# Side-chain requirements for a minibinder against a Ruminococcus abasic site processing protein

A protein surface rich in β-strands poses a twofold chemical problem. Its exposed backbone groups need precisely placed hydrogen-bond partners, while the nonpolar side chains between them need to be covered without disturbing that geometry. The abasic site processing protein of Ruminococcus presented such a site to a 78-residue minibinder. All structures and outcomes described here were computed, and none was tested by experiment.

Target sequence: MTDSWYRRRCVIPASWYYEWGYPVYDDDSRSITEHRNTKKVKFAIQTEGSDITYIAGLYRYEEHDGMQVPMFSVLTREAAGTVKDIHDRMPVILDKDNILEWIRPNGDPSAIVEKALSNMVFERAVDYPRFPPETITA

Starting binder: DDDIEVDSLSSKEMKEAASLIEKAINELLNGKSKRKEYRSKNQRVEAEKEDDYIKIRVYMVSPKYGVMALYFPIPIDN

Computed backbone of the complex, before any changes:
């Protein structure tokens, strides 16, 4: 992560993201390691109060068949806020006001990551709400 | 930050997009247009020339991130 962290940061605007996690618990607080007979379910997760979820990423170039291809990675962090009730990791989510500083070559990526959003809303996704990988929704 | 990890995205769609990106860049550098857009069945690639860089946006579908865009600059060497 060293060179891309300093030189090739990007933003991935998304409608939401999916994560598999355990259902929200009642007043019985249980750790993820104490789950018995529960199955992970799929959640759709997005930034509270925003139509767009801005995900922090890095990219690098790889050669494939004689062509330079940009390859992308999502930055993840330890889950915070309400997401940690679902899963132990989450993407680094950016406030839209921090996007320019995040992608700026001389920006301070550590300072922006420290400002990452953790106020997420989520709902259980239906078992088959999948987009085929070859289909782009307009 | 020692907590930050990297989760690589599938590159299948990016291999498909790479030739469209290269074509768009070449046309913007060699022509007078400031903007080009290419569409395929599965992707939309937009390129716009600025003074010092070309803005690239690639729209794709991700099983994990739904409908998403990748937004990044390509510097122009002067």
């Amino acid at each position: 992560m060293t060179d891309s962290w300093y030189r090739r940061r990007c933003v991935i605007p998304a409608s939401w993201y999916y994560e598999w996690g355990y259902p929200v618990y009642d007043d019985d607080s249980r750790s993820i390691t104490e789950h018995r007979n529960t199955k992970k379910v799929k959640f759709a997760i997005q930034t509270e109060g925003s139509d767009i979820t801005y995900i922090a990423g890095l990219y690098r170039y790889e050669e494939h068949d004689g062509m330079q291809v940009p390859m992308f990675s999502v930055l993840t962090r330890e889950a915070a806020g309400t997401v940690k009730d679902i899963h132990d990791r989450m993407p680094v989510i950016l406030d839209k006001d921090n996007i320019l500083e995040w992608i700026r070559p001389n920006g301070d990526p550590s300072a922006i990551v420290e400002k990452a959003l953790s106020n997420m809303v989520f709902e259980r996704a239906v078992d088959y709400p999948r987009f085929p990988p070859e289909t782009i929704t307009a | 930050d020692d907590d930050i990890e990297v989760d690589s995205l599938s590159s299948k769609e990016m291999k498909e997009a790479a030739s469209l990106i290269e074509k768009a860049i070449n046309e913007l550098l060699n022509g007078k247009s400031k903007r080009k857009e290419y569409r395929s069945k599965n992707q939309r690639v937009e390129a716009e020339k600025e003074d010092d860089y070309i803005k690239i946006r690639v729209y794709m579908v991700s099983p994990k991130y739904g409908v998403m865009a990748l937004y990044f600059p390509i510097p122009i060497d002067n």

In the starting model, the binder's first and fifth strands paired with the target backbone, and its first helix lay against a largely nonpolar patch. Each mutant was made from, and compared with, the best design so far, termed the template. Substitutions always refer to the binder.

## 1. S11L

Ser11, in the binder's first helix, rested against target Met71. Its replacement was predicted to be neutral, and the template was kept. Leucine additionally reached target His64, but the extra packing apparently contributed little.

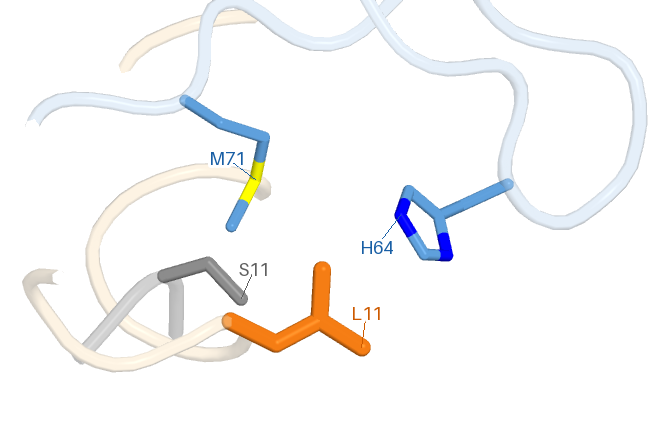
S11L beside target His64 and Met71, with the old side chain in gray, the new one in orange and target residues in blue. Throughout, dashed lines are the polar contacts of just the one model drawn; the text goes by what most predictions agree on, which may be fewer bonds.

## 2. S11T, N42S, K64L and F72K

Binder Ser11 touched target Met71, while loop residue Asn42 had no stable partner. Binder Lys64 paired with the backbone of target Tyr18 and formed a salt bridge to Glu19, and binder Phe72 lay against target Tyr59, Pro70 and Phe72. This mutant was predicted to bind worse. It could not be placed reliably on the target. Putting a charged lysine into an aromatic patch was a plausible cause, although no substitution was isolated.

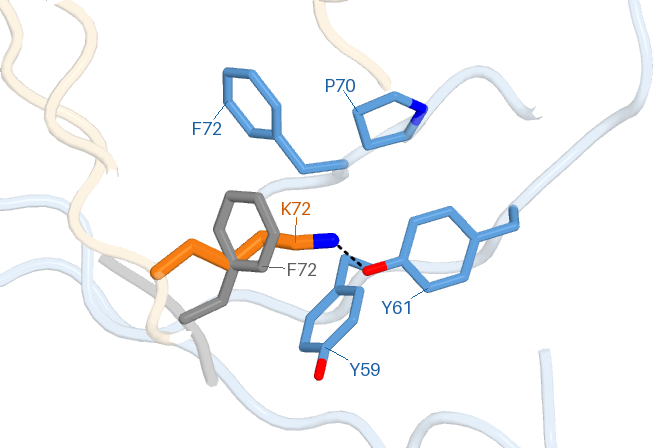
F72K with target Tyr59, Tyr61, Pro70 and Phe72.

## 3. D7E

In the binder's first strand, Asp7 shared a backbone hydrogen bond with target Val74. The mutant ranked higher and became the template. Glutamate made the same bond, so the contacts did not explain the gain; its longer side chain may have suited this strand better.

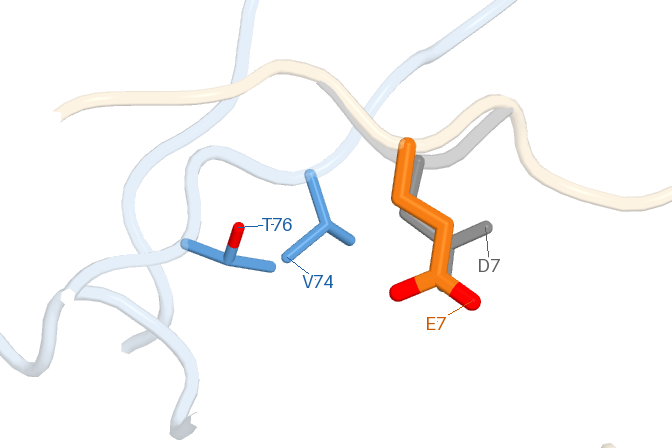
D7E alongside target Val74 and Thr76.

## 4. D3Y, Y59S, F72I and I74A

Binder loop residue Asp3 touched target Arg77 and Glu78 and formed a salt bridge with Arg89. Of the other binder residues, Tyr59 had no persistent contact, Phe72 met target Pro70 and Phe72, and Ile74 grazed target Tyr61. By the score, the combination was far inferior. No dependable binding geometry emerged, and lost charge pairing, lost aromatic packing or both could have been responsible.

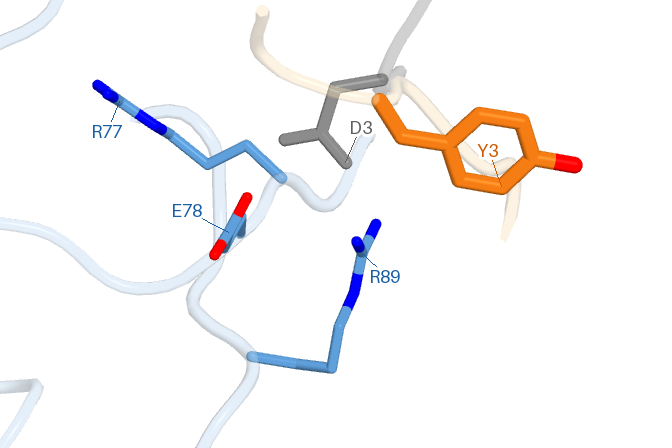
D3Y near target Arg77, Glu78 and Arg89.

## 5. S8Q

Ser8 of the binder's first strand was hydrogen-bonded to target Ser73. The mutant ranked about level with the template and was not retained. Glutamine bonded to target Arg60 instead, suggesting an even exchange of polar partners.

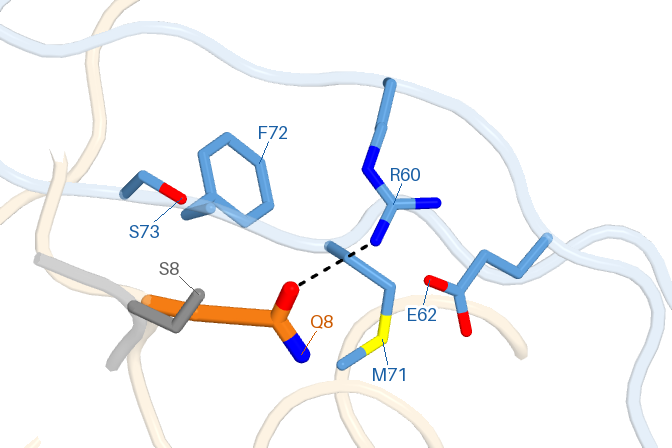
S8Q among target Arg60, Glu62, Met71, Phe72 and Ser73.

## 6. K15Y

From the binder's helix, Lys15 leaned on target His64. Predicted binding was essentially unchanged, so lysine stayed. Tyrosine touched both His64 and Val69 of the target, a gain perhaps offset by loss of the bond between binder Ser8 and target Ser73.

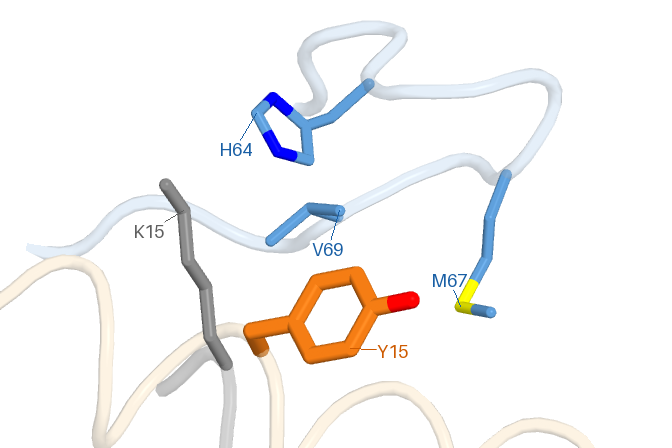
K15Y with target His64, Met67 and Val69.

## 7. E7V

Binder Glu7 paired through its backbone with target Val74. The valine mutant was expected to be a weaker binder, and its position on the target was uncertain. Because valine favors strands, strand propensity alone could not account for the results here. A long, polar or acidic side chain seemed to be preferred.

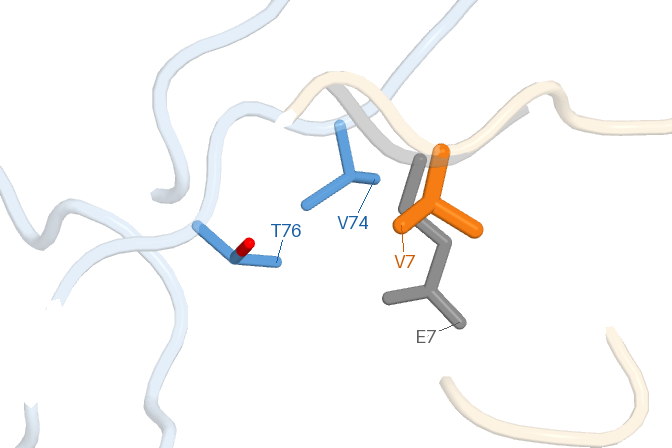
E7V next to target Val74 and Thr76.

## 8. V67S

Val67, in the binder's fifth strand, made backbone hydrogen bonds to target Ser15 and touched Pro133. The substitution was predicted to be neutral and was not carried forward. Serine preserved those bonds and added one to the backbone of target Phe131, possibly compensating for its lost packing.

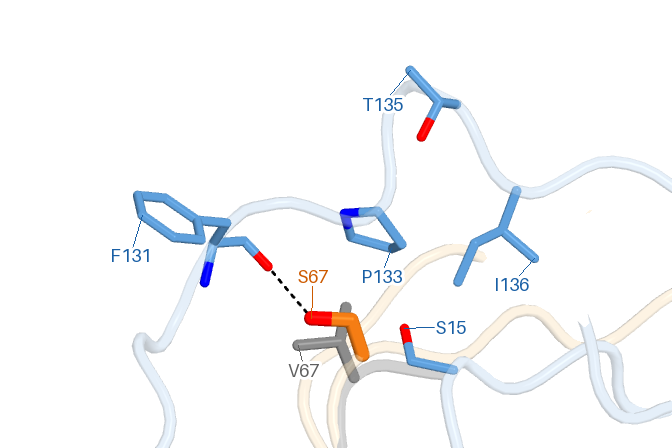
V67S with target Ser15, Phe131, Pro133, Thr135 and Ile136.

## 9. I4L, M14N, Y65F and V67R

Binder Ile4 contacted target Leu75 and Val113, and binder Met14 covered target Met71 and Phe72. Binder Tyr65 sat against target Tyr17, Ile55 and Val74, while binder Val67 met target Ser15 and Pro133. The mutant was predicted to bind better, and all four substitutions entered the template.

Leu4 now touched target Trp5 and Val113, and Asn14 bonded to the backbone of target Pro70. Phe65 met target Ala14, Tyr17 and Ile55, and Arg67 lay along target Phe131 and Pro132. Binder Tyr71 also gained a backbone bond to target Val11 and contact with Ile103. Longer strand pairing may have helped, but the same bond had appeared with V67S without benefit, and no single change could be credited.

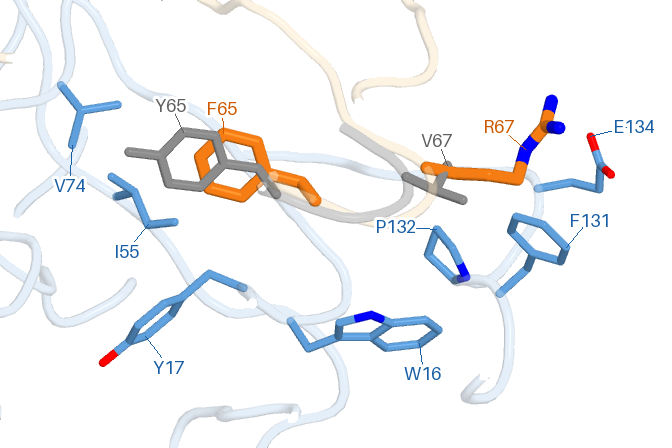
V67R and Y65F with target Trp16, Tyr17, Ile55, Val74, Phe131, Pro132 and Glu134.

## 10. D3E

Binder Asp3 fitted against target Arg77 and Glu78, bonding to the latter's backbone despite their like charges, and paired with target Arg89. Lengthening it was predicted to be deleterious. Glutamate retained only a backbone hydrogen bond to Arg89, which suggested that the carboxylate's exact position mattered and that charge alone was insufficient.

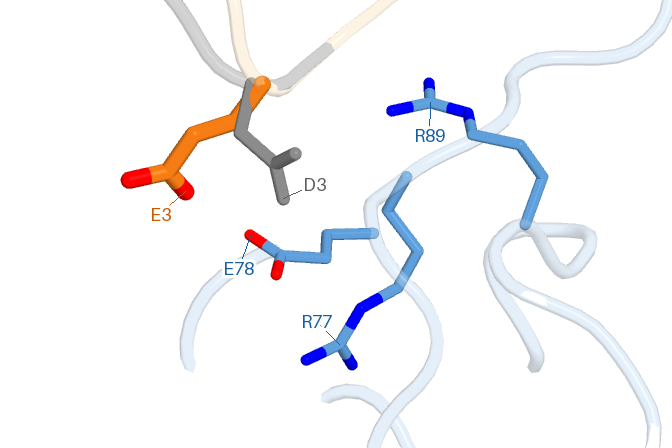
D3E beside target Arg77, Glu78 and Arg89.

## 11. A69I

Ala69 of the binder's fifth strand both touched target Pro13 and bonded to its backbone. The isoleucine mutant ranked far lower. Both interactions survived, so the cause was not evident from them. Binder Phe65 lost target Ala14, however, and binder Arg67 reached target Pro129 and Arg130, hinting that the added bulk forced a local rearrangement.

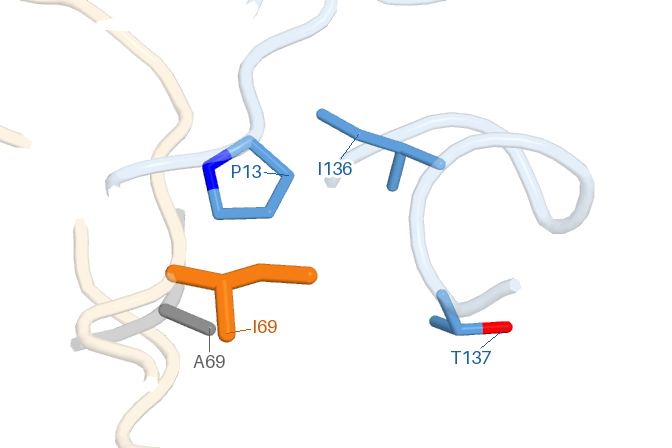
A69I with target Pro13, Ile136 and Thr137.

## 12. F72Y

Binder Phe72 was seated against target Cys10, Tyr59 and Phe72. Adding a hydroxyl made the design inferior by the score. Tyrosine kept the aromatic partners but lost target Cys10, perhaps because the ring shifted to avoid burying its polar tip.

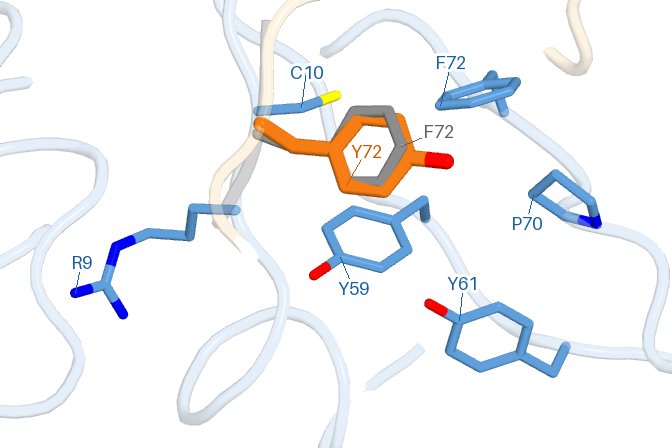
F72Y among target Arg9, Cys10, Tyr59, Tyr61, Pro70 and Phe72.

## 13. L70I

In the binder's fifth strand, Leu70 contacted target Ile12 and Phe72. This mutant was expected to be a much stronger binder and became the template. Isoleucine kept both partners and added target Cys10. Elsewhere, binder Arg44 formed a salt bridge with target Glu134 and binder Arg57 bonded to the backbone of target Ala138, although binder Ala69 lost its bond to target Pro13. The β-branched side chain plausibly supported the strand while fitting this nonpolar surface more closely.

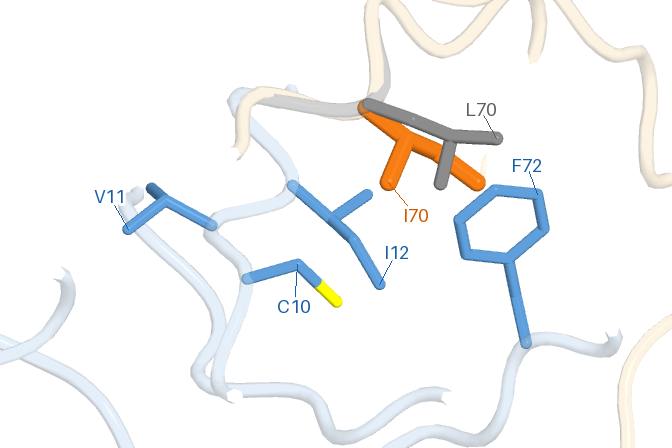
L70I with target Cys10, Val11, Ile12 and Phe72.

## 14. F72I and I74F

Binder Phe72 engaged target Cys10, Tyr59 and Phe72, whereas binder Ile74 only brushed target Tyr61. The exchange was predicted to be strongly deleterious. Ile72 lost target Cys10, and Phe74 remained marginal to the interface. The relocated ring apparently could not replace the original, although the two effects were not separated.

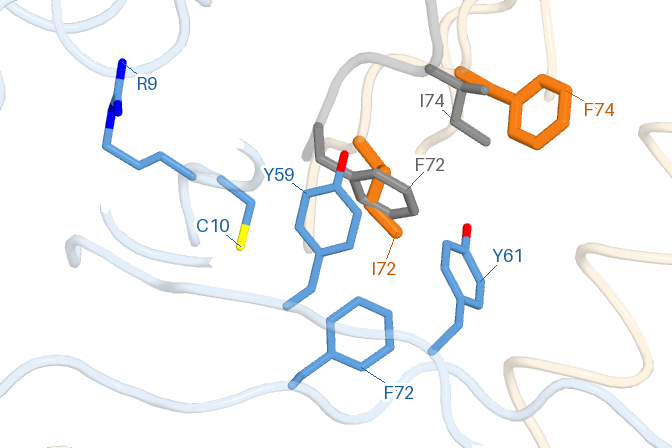
F72I and I74F near target Arg9, Cys10, Tyr59, Tyr61 and Phe72.

## 15. E5R, E7P, L9Q and Y53M

Binder Glu5, Glu7 and Leu9 paired with the backbones of target Thr76, Val74 and Phe72, respectively. Glu5 also formed a salt bridge with target Arg89, while binder Tyr53 had no lasting contact. The mutant was predicted to bind far worse. All three pairings disappeared, and Arg5 lay beside target Glu62 and the like-charged Arg60. Charge reversal and proline, which lacks an amide hydrogen and distorts strands, probably helped to displace the segment.

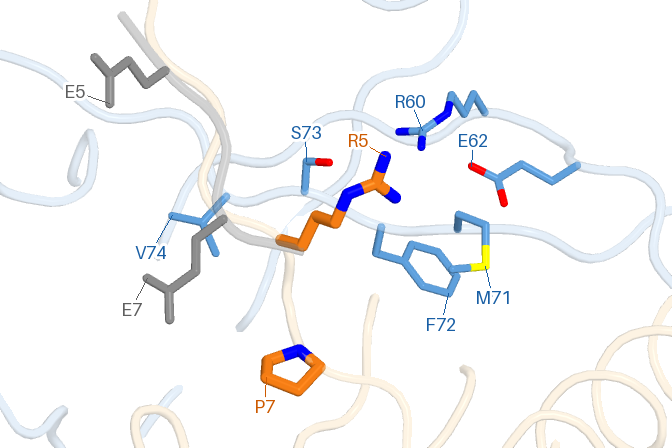
E5R and E7P, with the old binder overlaid on the new pose, near target Arg60, Glu62, Met71, Phe72, Ser73 and Val74.

## 16. E22M and P73L

Glu22 in the binder's helix scarcely reached target Met67. Binder Pro73 touched target Ile103 and made a backbone hydrogen bond to target Tyr59. The mutant was superior by the score and was adopted. Met22 rested on target Pro70, and Leu73 kept the Ile103 contact without the hydrogen bond. Binder Asn14 switched its bond from the backbone of target Pro70 to that of target Phe72. Added nonpolar coverage or a more regular strand could each have contributed.

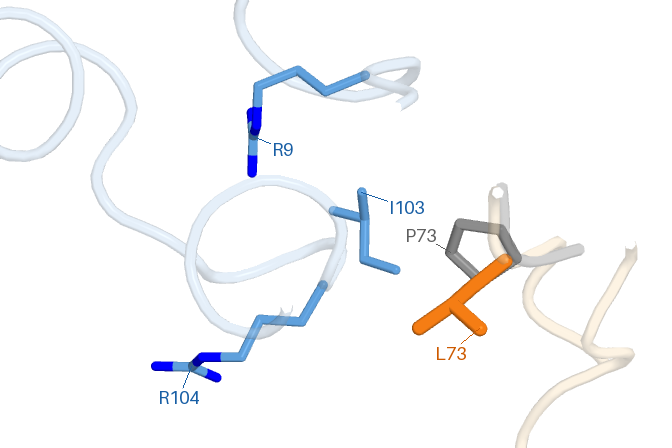
P73L beside target Arg9, Ile103 and Arg104.

## The resulting design and the preferences of the site

The best design carried I4L, D7E, M14N, E22M, Y65F, V67R, L70I and P73L. It ranked far higher than the starting binder, and its interface was predicted with confidence.

Final sequence: DDDLEVESLSSKENKEAASLIMKAINELLNGKSKRKEYRSKNQRVEAEKEDDYIKIRVYMVSPKFGRMAIYFLIPIDN

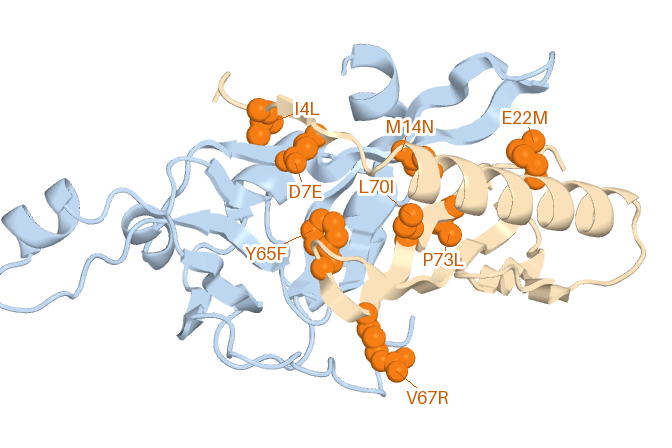
The final complex, with the target in pale blue, the binder in pale orange and side chains that differ from the start as orange spheres.

The predictions favored a binder that paired with two stretches of target backbone. Along target Phe72 to Glu78, they favored a short acidic aspartate at binder position 3 and glutamate at 7. The best model also kept binder Glu5 opposite target Arg89, with leucines at 4 and 9 for packing.

Along target Val11 to Tyr18, the clearest preferences were for a small alanine at binder position 69, a β-branched isoleucine at 70 and phenylalanine at 72, the last two both touching target Cys10 and Phe72. Binder Leu4, Asn14, Met22, Phe65, Arg67 and Leu73 were supported only in combination, and positions 8, 11 and 15 tolerated the single substitutions tried.

The predictions disfavored a longer acid at binder position 3, valine at 7, bulk at 69 and a ring hydroxyl at 72. Less directly, the combined mutants argued against removing the aromatic ring at 72 and against proline or charge reversal in the first strand.